Q: A tryptophan in a loop near the N-terminus marks this site on a DUF922 domain-containing protein from Aquimonas. The binder is a nanobody, numbered sequentially along its chain.

Target: MRRLGARLAIVAATSGLAAPAWADGAAIVVRELALPVEARSARAALARLYEDERLRAHALTRSRLTLRLELMPEARATAASADPNPGWERCPTLSQRERTASECRPRACRLSDFEVGMEIDVLIPEWQPLRTPDADELTLWEGVQTRLRQHEQRHREHAEVAAQHLHARLAERLGRVEDVDCLHLQTQLENLRETEVQNLRLRDRVFDETSAEAMKLRRRTR

Starting nanobody: QVQLQESGGGLVQAGGSLRLSCAKSGRFFFVHIMGWFRQAPGKEREFVAAIKRLFGPTNYADSVKGRFTILRDKGMNTAYLQMNSLEPEDTAVYYCAARRLRLGPTGAEIFWGQGTQVTVSS

Structure prediction before any mutation:
């Protein structure tokens, strides 16, 4: 079906999403969650929004990066008849001299399958008026929500990129026989996930810091 | 080998609804994506909808968004396509597909059903 995929590059331009949807990639879900904010005025709702721990910088978009690995131990490639001796399970029971003379080296390992997932929760504040708001208050709140959604769209984009980047890193390793045992390989691959999480958090922090000055200019009615 | 069996096709009037099912059978096959494609007479096969195993995210062709819904069971042994608000332009042979992520030496494996006819009359 490679021929179909190549011709579908033109068809994908007309249908837009066919190739990415069928392409291998991270499983990404986005959920919008309402966060009620009770207040008597739009300004009071806005003030509570900026004082709430859940809404301080980095709080409105939460993400969780998930990694599932399947690793397969491999035999050493030195020779088919090199050692009919004990496998790796017997190495701890051998004497010091037997270990030195035997081939108690770490077995090779291969990443045989994986899945990368990203769950993204976007908290969207919804003002719950304690009295009937006037038109100016509704306009003010609408503007706040619009700016918040635009800001959180960037965090959502950062999380999606992080997930796809981790997926690409693992795809490069898929099927490759690595000259380390499976415990070491697992640790190495899980460190890739942790690095992606740390990089995502840094990118989000820098974005929030850069955006905070623009938000101050728009929030002078506080 | 993996076999996919579609069911639920048939004749329906415009505005009507139809539900396709696709059952996967065969040993040793863990599939990461199941989906639906369709081919109208004289046209190339086109993507309709897909669902991934992990978390169940879905994707749709623009032409069916809001009208079609893809569903699956938890084990990814059965996928469904709920088709609402059908129009004559939806007339096609609908093919189920399942995709396996990189267990072979040459990359992903794709498995196809034999297709089921959907005809939408005016």
């Amino acid at each position: 079906m490679r021929r179909l995929g190549a011709r579908l590059a033109i068809v994908a331009a007309t249908s837009g999403l066919a190739a990415p949807a069928w392409a291998d990639g991270a499983a990404i879900v986005v959920r919008e969650l309402a966060l009620p904010v009770e207040a008597r005025s739009a300004r009071a709702a806005l003030a509570r929004l900026y004082e709430d721990e859940r809404l301080r910088a980095h709080a409105l978009t939460r993400s969780r990066l998930t990694l599932r690995l399947e690793l397969m131990p491999e035999a050493r490639a030195t020779a088919a008849s090199a050692d009919p001796n004990p496998g790796w399970e017997r190495c701890p029971t051998l004497s010091q001299r037997e270990r030195t003379a035997s081939e108690c080296r770490p077995r090779a390992c291969r990443l045989s399958d994986f899945e990368v997932g990203m769950e993204i929760d976007v908290l969207i504040p919804e003002w719950q008026p304690l009295r009937t708001p006037d038109a100016d208050e509704l306009t003010l709140w609408e503007g706040v929500q619009t700016r918040l959604r635009q800001h959180e769209q960037r965090h959502r984009e950062h999380a999606e990129v992080a997930a796809q980047h981790l997926h690409a890193r693992l795809a490069e390793r898929l099927g490759r026989v690595e000259d380390v045992d499976c415990l070491h390989l697992q640790t190495q691959l899980e460190n890739l996930r942790e690095t992606e999480v740390q990089n995502l958090r840094l990118r989000d922090r820098v974005f929030d810091e850069t955006s905070a000055e623009a938000m101050k200019l728009r929030r002078r009615t506080r | 080998q993996v076999q996919l069996q579609e069911s639920g096709g048939g004749l329906v009037q415009a505005g009507g609804s139809l539900r396709l099912s696709c059952a996967k059978s065969g040993r040793f096959f863990f599939v990461h994506i199941m989906g639906w494609f369709r081919q109208a007479p004289g046209k190339e096969r086109e993507f309709v909808a897909a669902i991934k195993r992990l978390f169940g995210p879905t994707n749709y062709a623009d032409s069916v968004k809001g009208r079609f819904t893809i569903l699956r069971d938890k084990g990814m042994n059965t996928a469904y396509l709920q088709m609402n608000s059908l129009e004559p332009e939806d007339t096609a042979v609908y093919y189920c597909a399942a995709r396996r992520l990189r267990l072979g030496p040459t990359g992903a494996e794709i498995f196809w059903g034999q297709g089921t006819q959907v005809t939408v009359s005016s």

What kind of evidence is there?

A: Every structure and outcome here is a computed view of the interface, with nothing measured in a laboratory.

Q: The first mutant combines Gly35 to Thr and Lys52 to Ile. Gly35 grazes target Trp22, while Lys52 hydrogen-bonds to the target backbone at Gly25 and Ala26. What happens?

A: Predicted affinity decreases, and no reliable pose emerges. Ile cannot donate those hydrogen bonds, and Thr may crowd the tryptophan, so either could be responsible.

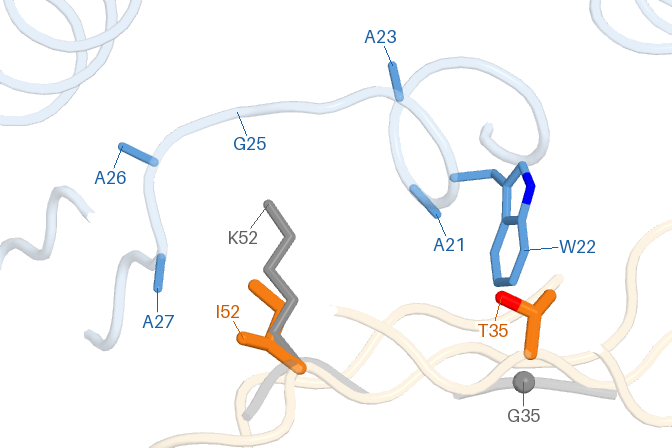
Lys52 to Ile and Gly35 to Thr near target Trp22, Gly25 and Ala26, with old side chains gray, new ones orange and target residues blue. In every panel, a dashed line is a polar contact in that particular model; only those that persist from model to model count as bonds in the text.

Q: What about Ile110 to Leu, in CDR3? Ile110 rests against target Trp22.

A: It ranks lower than the starting design, with its placement uncertain. Both residues are equally large, so side-chain shape probably matters here.

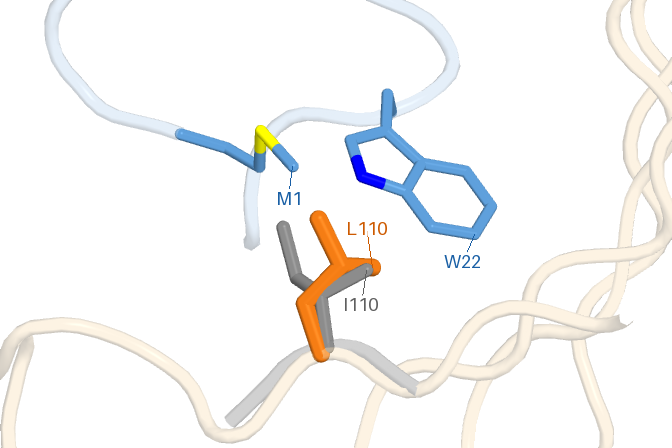
Ile110 to Leu beside target Trp22.

Q: Ala50, in CDR2, also touches target Trp22. How does Ala50 to Val fare?

A: It is less likely to bind, by the model, which finds no convincing arrangement. There may be no room for two extra methyl groups.

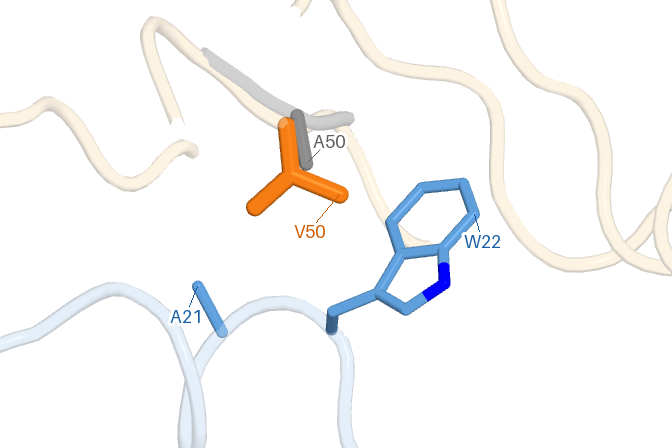
Ala50 to Val near target Ala21 and Trp22.

Q: And Arg53 to Asn with Pro57 to Glu? Arg53 forms a salt bridge with target Glu115, close to the like-charged Arg68. Pro57 lies against target Ala27 and Val29.

A: The pair is predicted to impair binding and leaves the pose unresolved. Losing the bridge or putting a charge on a nonpolar patch could outweigh any relief from repulsion.

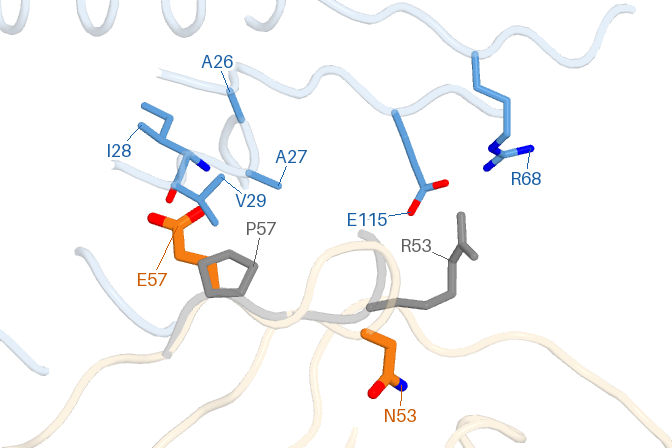
Pro57 to Glu and Arg53 to Asn near target Ala27, Val29, Arg68 and Glu115.

Q: Next come Arg53 to Ser, Leu54 to Val, Pro57 to Val and Ala97 to Phe. Besides the contacts just described, Leu54 meets target Ala27 and Glu115 through Gly117, and Ala97 meets Trp22.

A: This mutant ranks lower and has no dependable pose, so the starting design remains the current lead. Phe might crowd the tryptophan, though the missing charge at binder position 53 is another suspect.

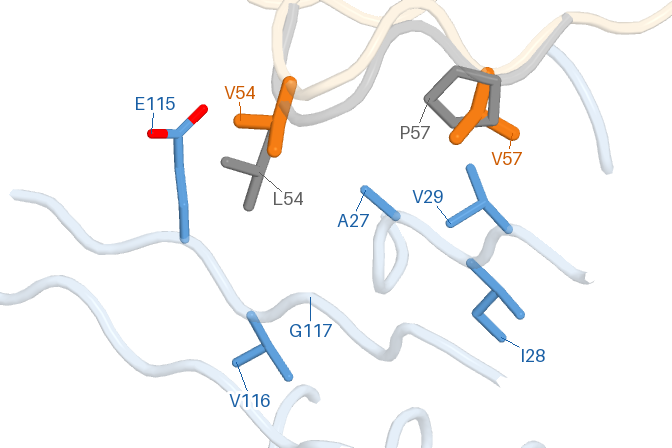
Leu54 to Val and Pro57 to Val near target Ala27, Val29 and Glu115.

Q: What does Ile33 to Ala do? This CDR1 isoleucine also leans on target Trp22.

A: Predicted affinity increases, making this the current lead. Ala33 still touches Trp22. Binder Lys52 gains a hydrogen bond to the backbone of target Ala21, while Leu101 leaves target Asp24. The smaller side chain plausibly lets the target loop settle more comfortably.

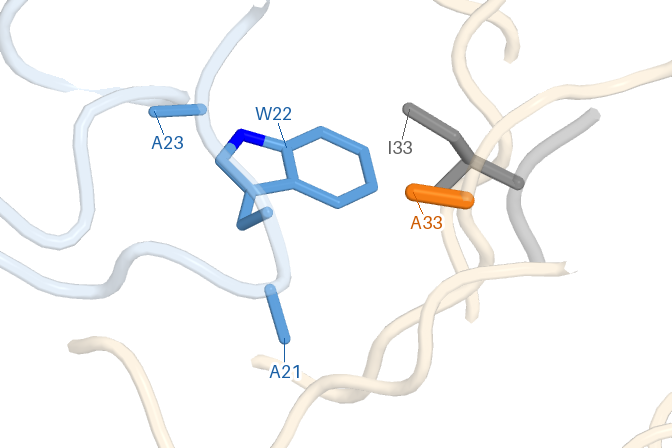
Ile33 to Ala beside target Ala21, Trp22 and Ala23.

Q: Consider Leu54 to Tyr, Phe55 to Leu, Asn59 to Met and Leu101 to Ile. On the target, Leu54 touches Ala27 and Glu115, Phe55 covers Val29, Thr66, Gly117 and Glu119, Asn59 hydrogen-bonds to the Ala21 backbone, and Leu101 meets Phe114 and Leu174.

A: The mutant ranks far lower, and the model cannot place it reliably. Met gives up Asn's hydrogen bond and Tyr may be too bulky, but their effects cannot be separated.

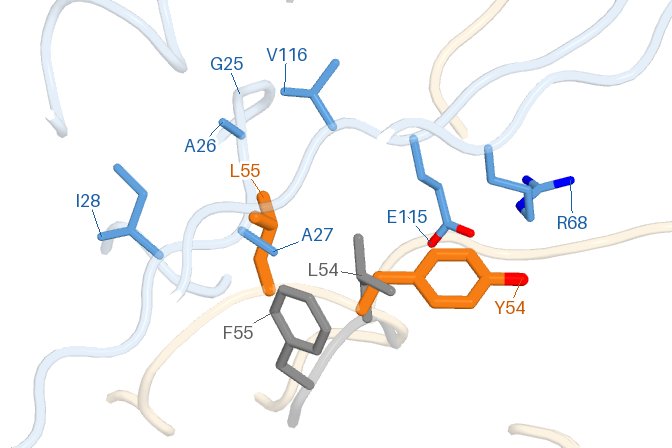
Leu54 to Tyr and Phe55 to Leu near target Ala27, Arg68 and Glu115.

Q: How about Phe30 to Gly, Lys52 to Arg, Phe55 to Ser and Pro57 to Ile? Phe30 lies on target Arg68 and Glu70, and Lys52 bonds to the target backbone at Pro20, Ala21 and Ala23. Phe55 and Pro57 both touch target Val29.

A: Together they are predicted to improve binding, and all four carry forward. The pose shifts. Gly30 makes a backbone-to-backbone hydrogen bond with target Ser112, Arg52 bonds to the target backbone at Ala21, Ala23 and Gly25, and Ser55 bonds to target Glu115. Ile57 makes only glancing contact. Binder Arg53 trades its bridge to Glu115 for one to Glu70 and escapes Arg68's repulsion. Shedding two aromatic rings may permit this polar fit, though no single substitution can be credited.

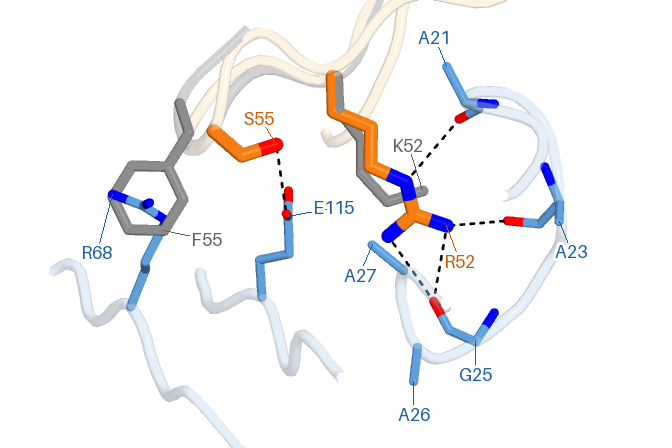
Lys52 to Arg and Phe55 to Ser near target Ala21, Ala23, Gly25, Arg68 and Glu115.

Q: Now take His32 to Arg, Met34 to Leu, Arg52 to Asn and Arg102 to Phe. His32 hydrogen-bonds to target Asp113 and the Phe114 backbone, and Arg52 holds the tryptophan's loop. Met34 and Arg102 just brush target Trp22 and Leu174, respectively.

A: Predicted affinity decreases sharply, with no trustworthy pose. Asn may be too short to replace Arg52's bonds, and losing His32's could add to the cost.

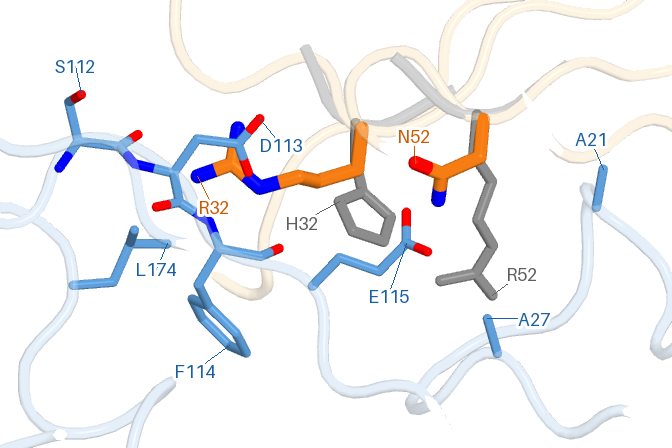
Arg52 to Asn and His32 to Arg near target Ala21, Asp113, Phe114 and Glu115.

Q: What of Leu54 to Ile with Arg99 to His? Leu54 sits on target Arg68 and Asp113 through Glu115. Arg99 lies against target Trp22 and hydrogen-bonds to its backbone.

A: This mutant ranks below the current lead. Ile54 keeps those contacts and adds target Glu70. His99 touches target Trp22 and Ala23 without the hydrogen bond, and binder Arg52 loses its bond to Ala21. A looser hold on the loop may outweigh Arg52's new salt bridge with target Glu115.

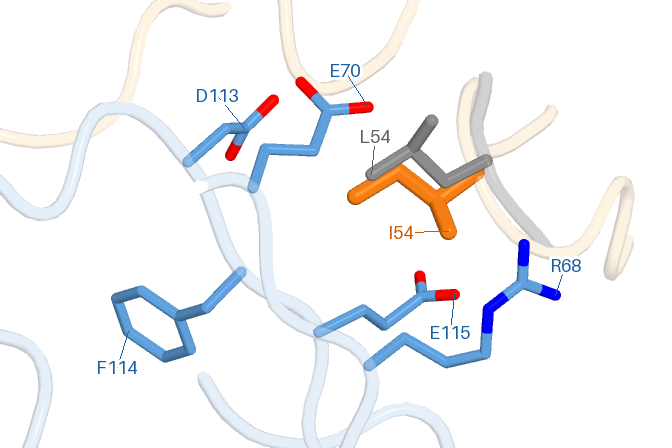
Leu54 to Ile near target Arg68, Glu70, Asp113, Phe114 and Glu115.

Q: And Arg53 to Lys with Pro105 to Ser? Arg53 bridges to target Glu70 and Asp113, while Pro105 has no consistent target contact.

A: This one is more likely to bind, by the model, and becomes the current lead. Lys53 keeps both bridges, and Ser105 skims target His167 and Ala171. Binder Gly104 gains a backbone-to-backbone bond with Ala171, and Arg99 gains a bond to the target's Ala23 backbone, though Arg52 loses one to Ala21. Removing proline may free CDR3 to meet the helix, but Lys could also contribute.

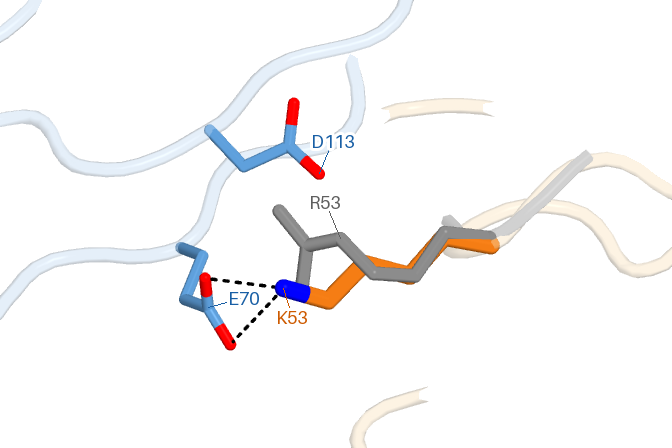
Arg53 to Lys beside target Glu70 and Asp113.

Q: Another mutant carries Arg52 to Gln, Lys53 to Arg, Asn59 to Ile and Ser105 to Leu. Arg52 and Asn59 bond to the target loop's backbone, Lys53 holds its salt bridges, and Ser105 lightly touches the helix.

A: It is much less likely to bind, by the model, and its orientation is unclear. Arg already formed those bridges at position 53, so lost hydrogen bonds at 52 and 59 seem likelier causes.

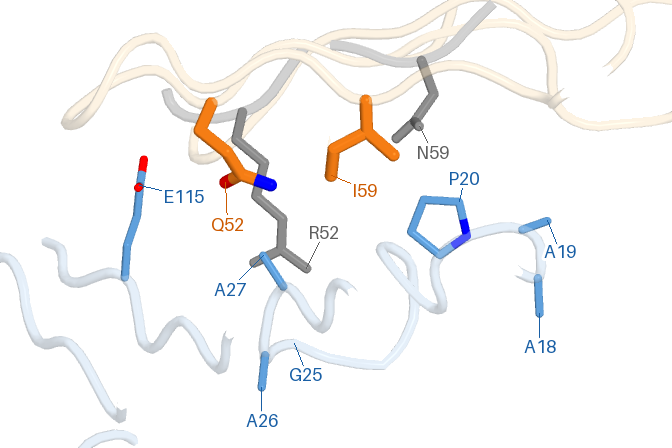
Arg52 to Gln and Asn59 to Ile near target Ala19, Pro20, Gly25 and Ala27.

Q: What follows from Gly30 to Phe, Arg99 to Phe, Thr106 to Arg and Ile110 to Val? Gly30 and Thr106 pair backbones with target Ser112 and Gly25, respectively. Arg99 bonds to the loop backbone and bridges to target Asp24, and Ile110 touches Trp22.

A: Predicted affinity decreases and the pose moves. On the target, Phe30 rests on Ser112 and Asp113, Phe99 on Ala19, Pro20 and Ala23, and Val110 on Pro20, while Arg106 only grazes Asp24. Binder Ala33 leaves Trp22. The new packing apparently cannot replace the lost polar bonds.

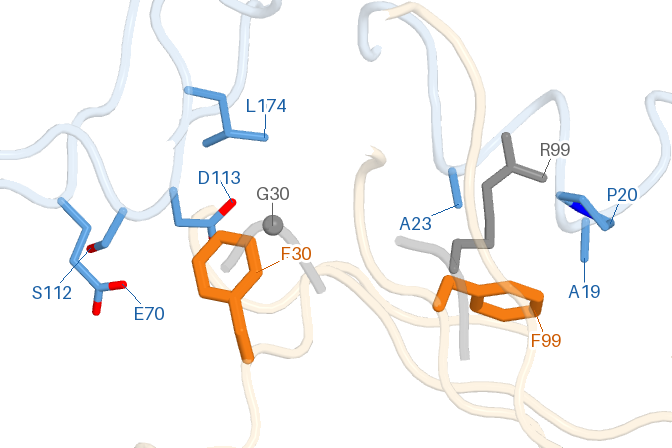
Arg99 to Phe and Gly30 to Phe near target Ala19, Pro20, Ala23, Ser112 and Asp113.

Q: How do Ala33 to Asn, Arg52 to Tyr, Leu54 to Ser and Thr106 to Gln fare? Ala33 touches target Trp22, Arg52 and Thr106 bond to its loop, and Leu54 spans two target strands.

A: They are predicted to impair binding severely, with no settled pose. Asn may crowd the tryptophan, Tyr lacks Arg's multiple hydrogen-bond donors, and Ser offers little packing. Any of these could matter.

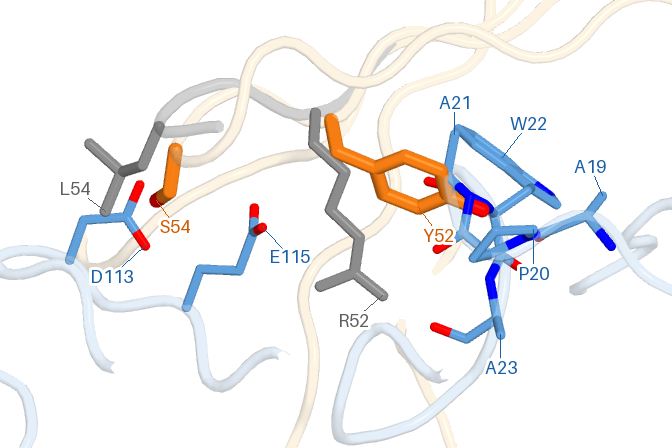
Arg52 to Tyr and Leu54 to Ser near target Ala21, Trp22, Ala23, Asp113 and Glu115.

Q: Which design comes out best?

A: The one combining Phe30 to Gly, Ile33 to Ala, Lys52 to Arg, Arg53 to Lys, Phe55 to Ser, Pro57 to Ile and Pro105 to Ser. It ranks far higher than the start, with a confidently predicted interface.

Its sequence is: QVQLQESGGGLVQAGGSLRLSCAKSGRFFGVHAMGWFRQAPGKEREFVAAIRKLSGITNYADSVKGRFTILRDKGMNTAYLQMNSLEPEDTAVYYCAARRLRLGSTGAEIFWGQGTQVTVSS

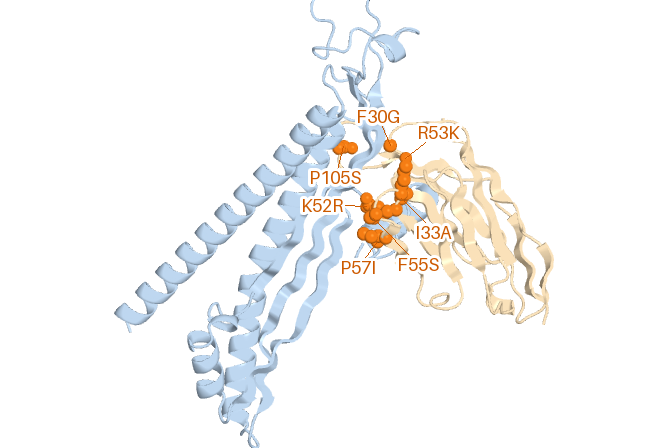
The final complex, with the target pale blue, the binder pale orange and side chains that differ from the start as orange spheres.

Q: What does this target want from a binder?

A: The predictions favor a roomy nonpolar pocket for target Trp22, lined by binder Ala33, Phe37, Ala50, Ala97 and Ile110. Single substitutions support Ala at 33 and 50, and Ile over Leu at 110.

The other preferences rest on contacts and combined substitutions. Binder Arg52, Asn59 and Arg99 supply hydrogen bonds to the target loop's backbone, and Arg99 also pairs with Asp24. Along the target strands, the model favors a positive charge at binder position 53 facing Glu70 and Asp113, Leu at 54 for packing, and a small polar residue at 55 for Glu115. Binder Gly30, Gly104 and Thr106 add backbone pairing.

The predictions argue against crowding the tryptophan, removing the charge at 53, or replacing the long, basic hydrogen-bond donors at 52 and 99.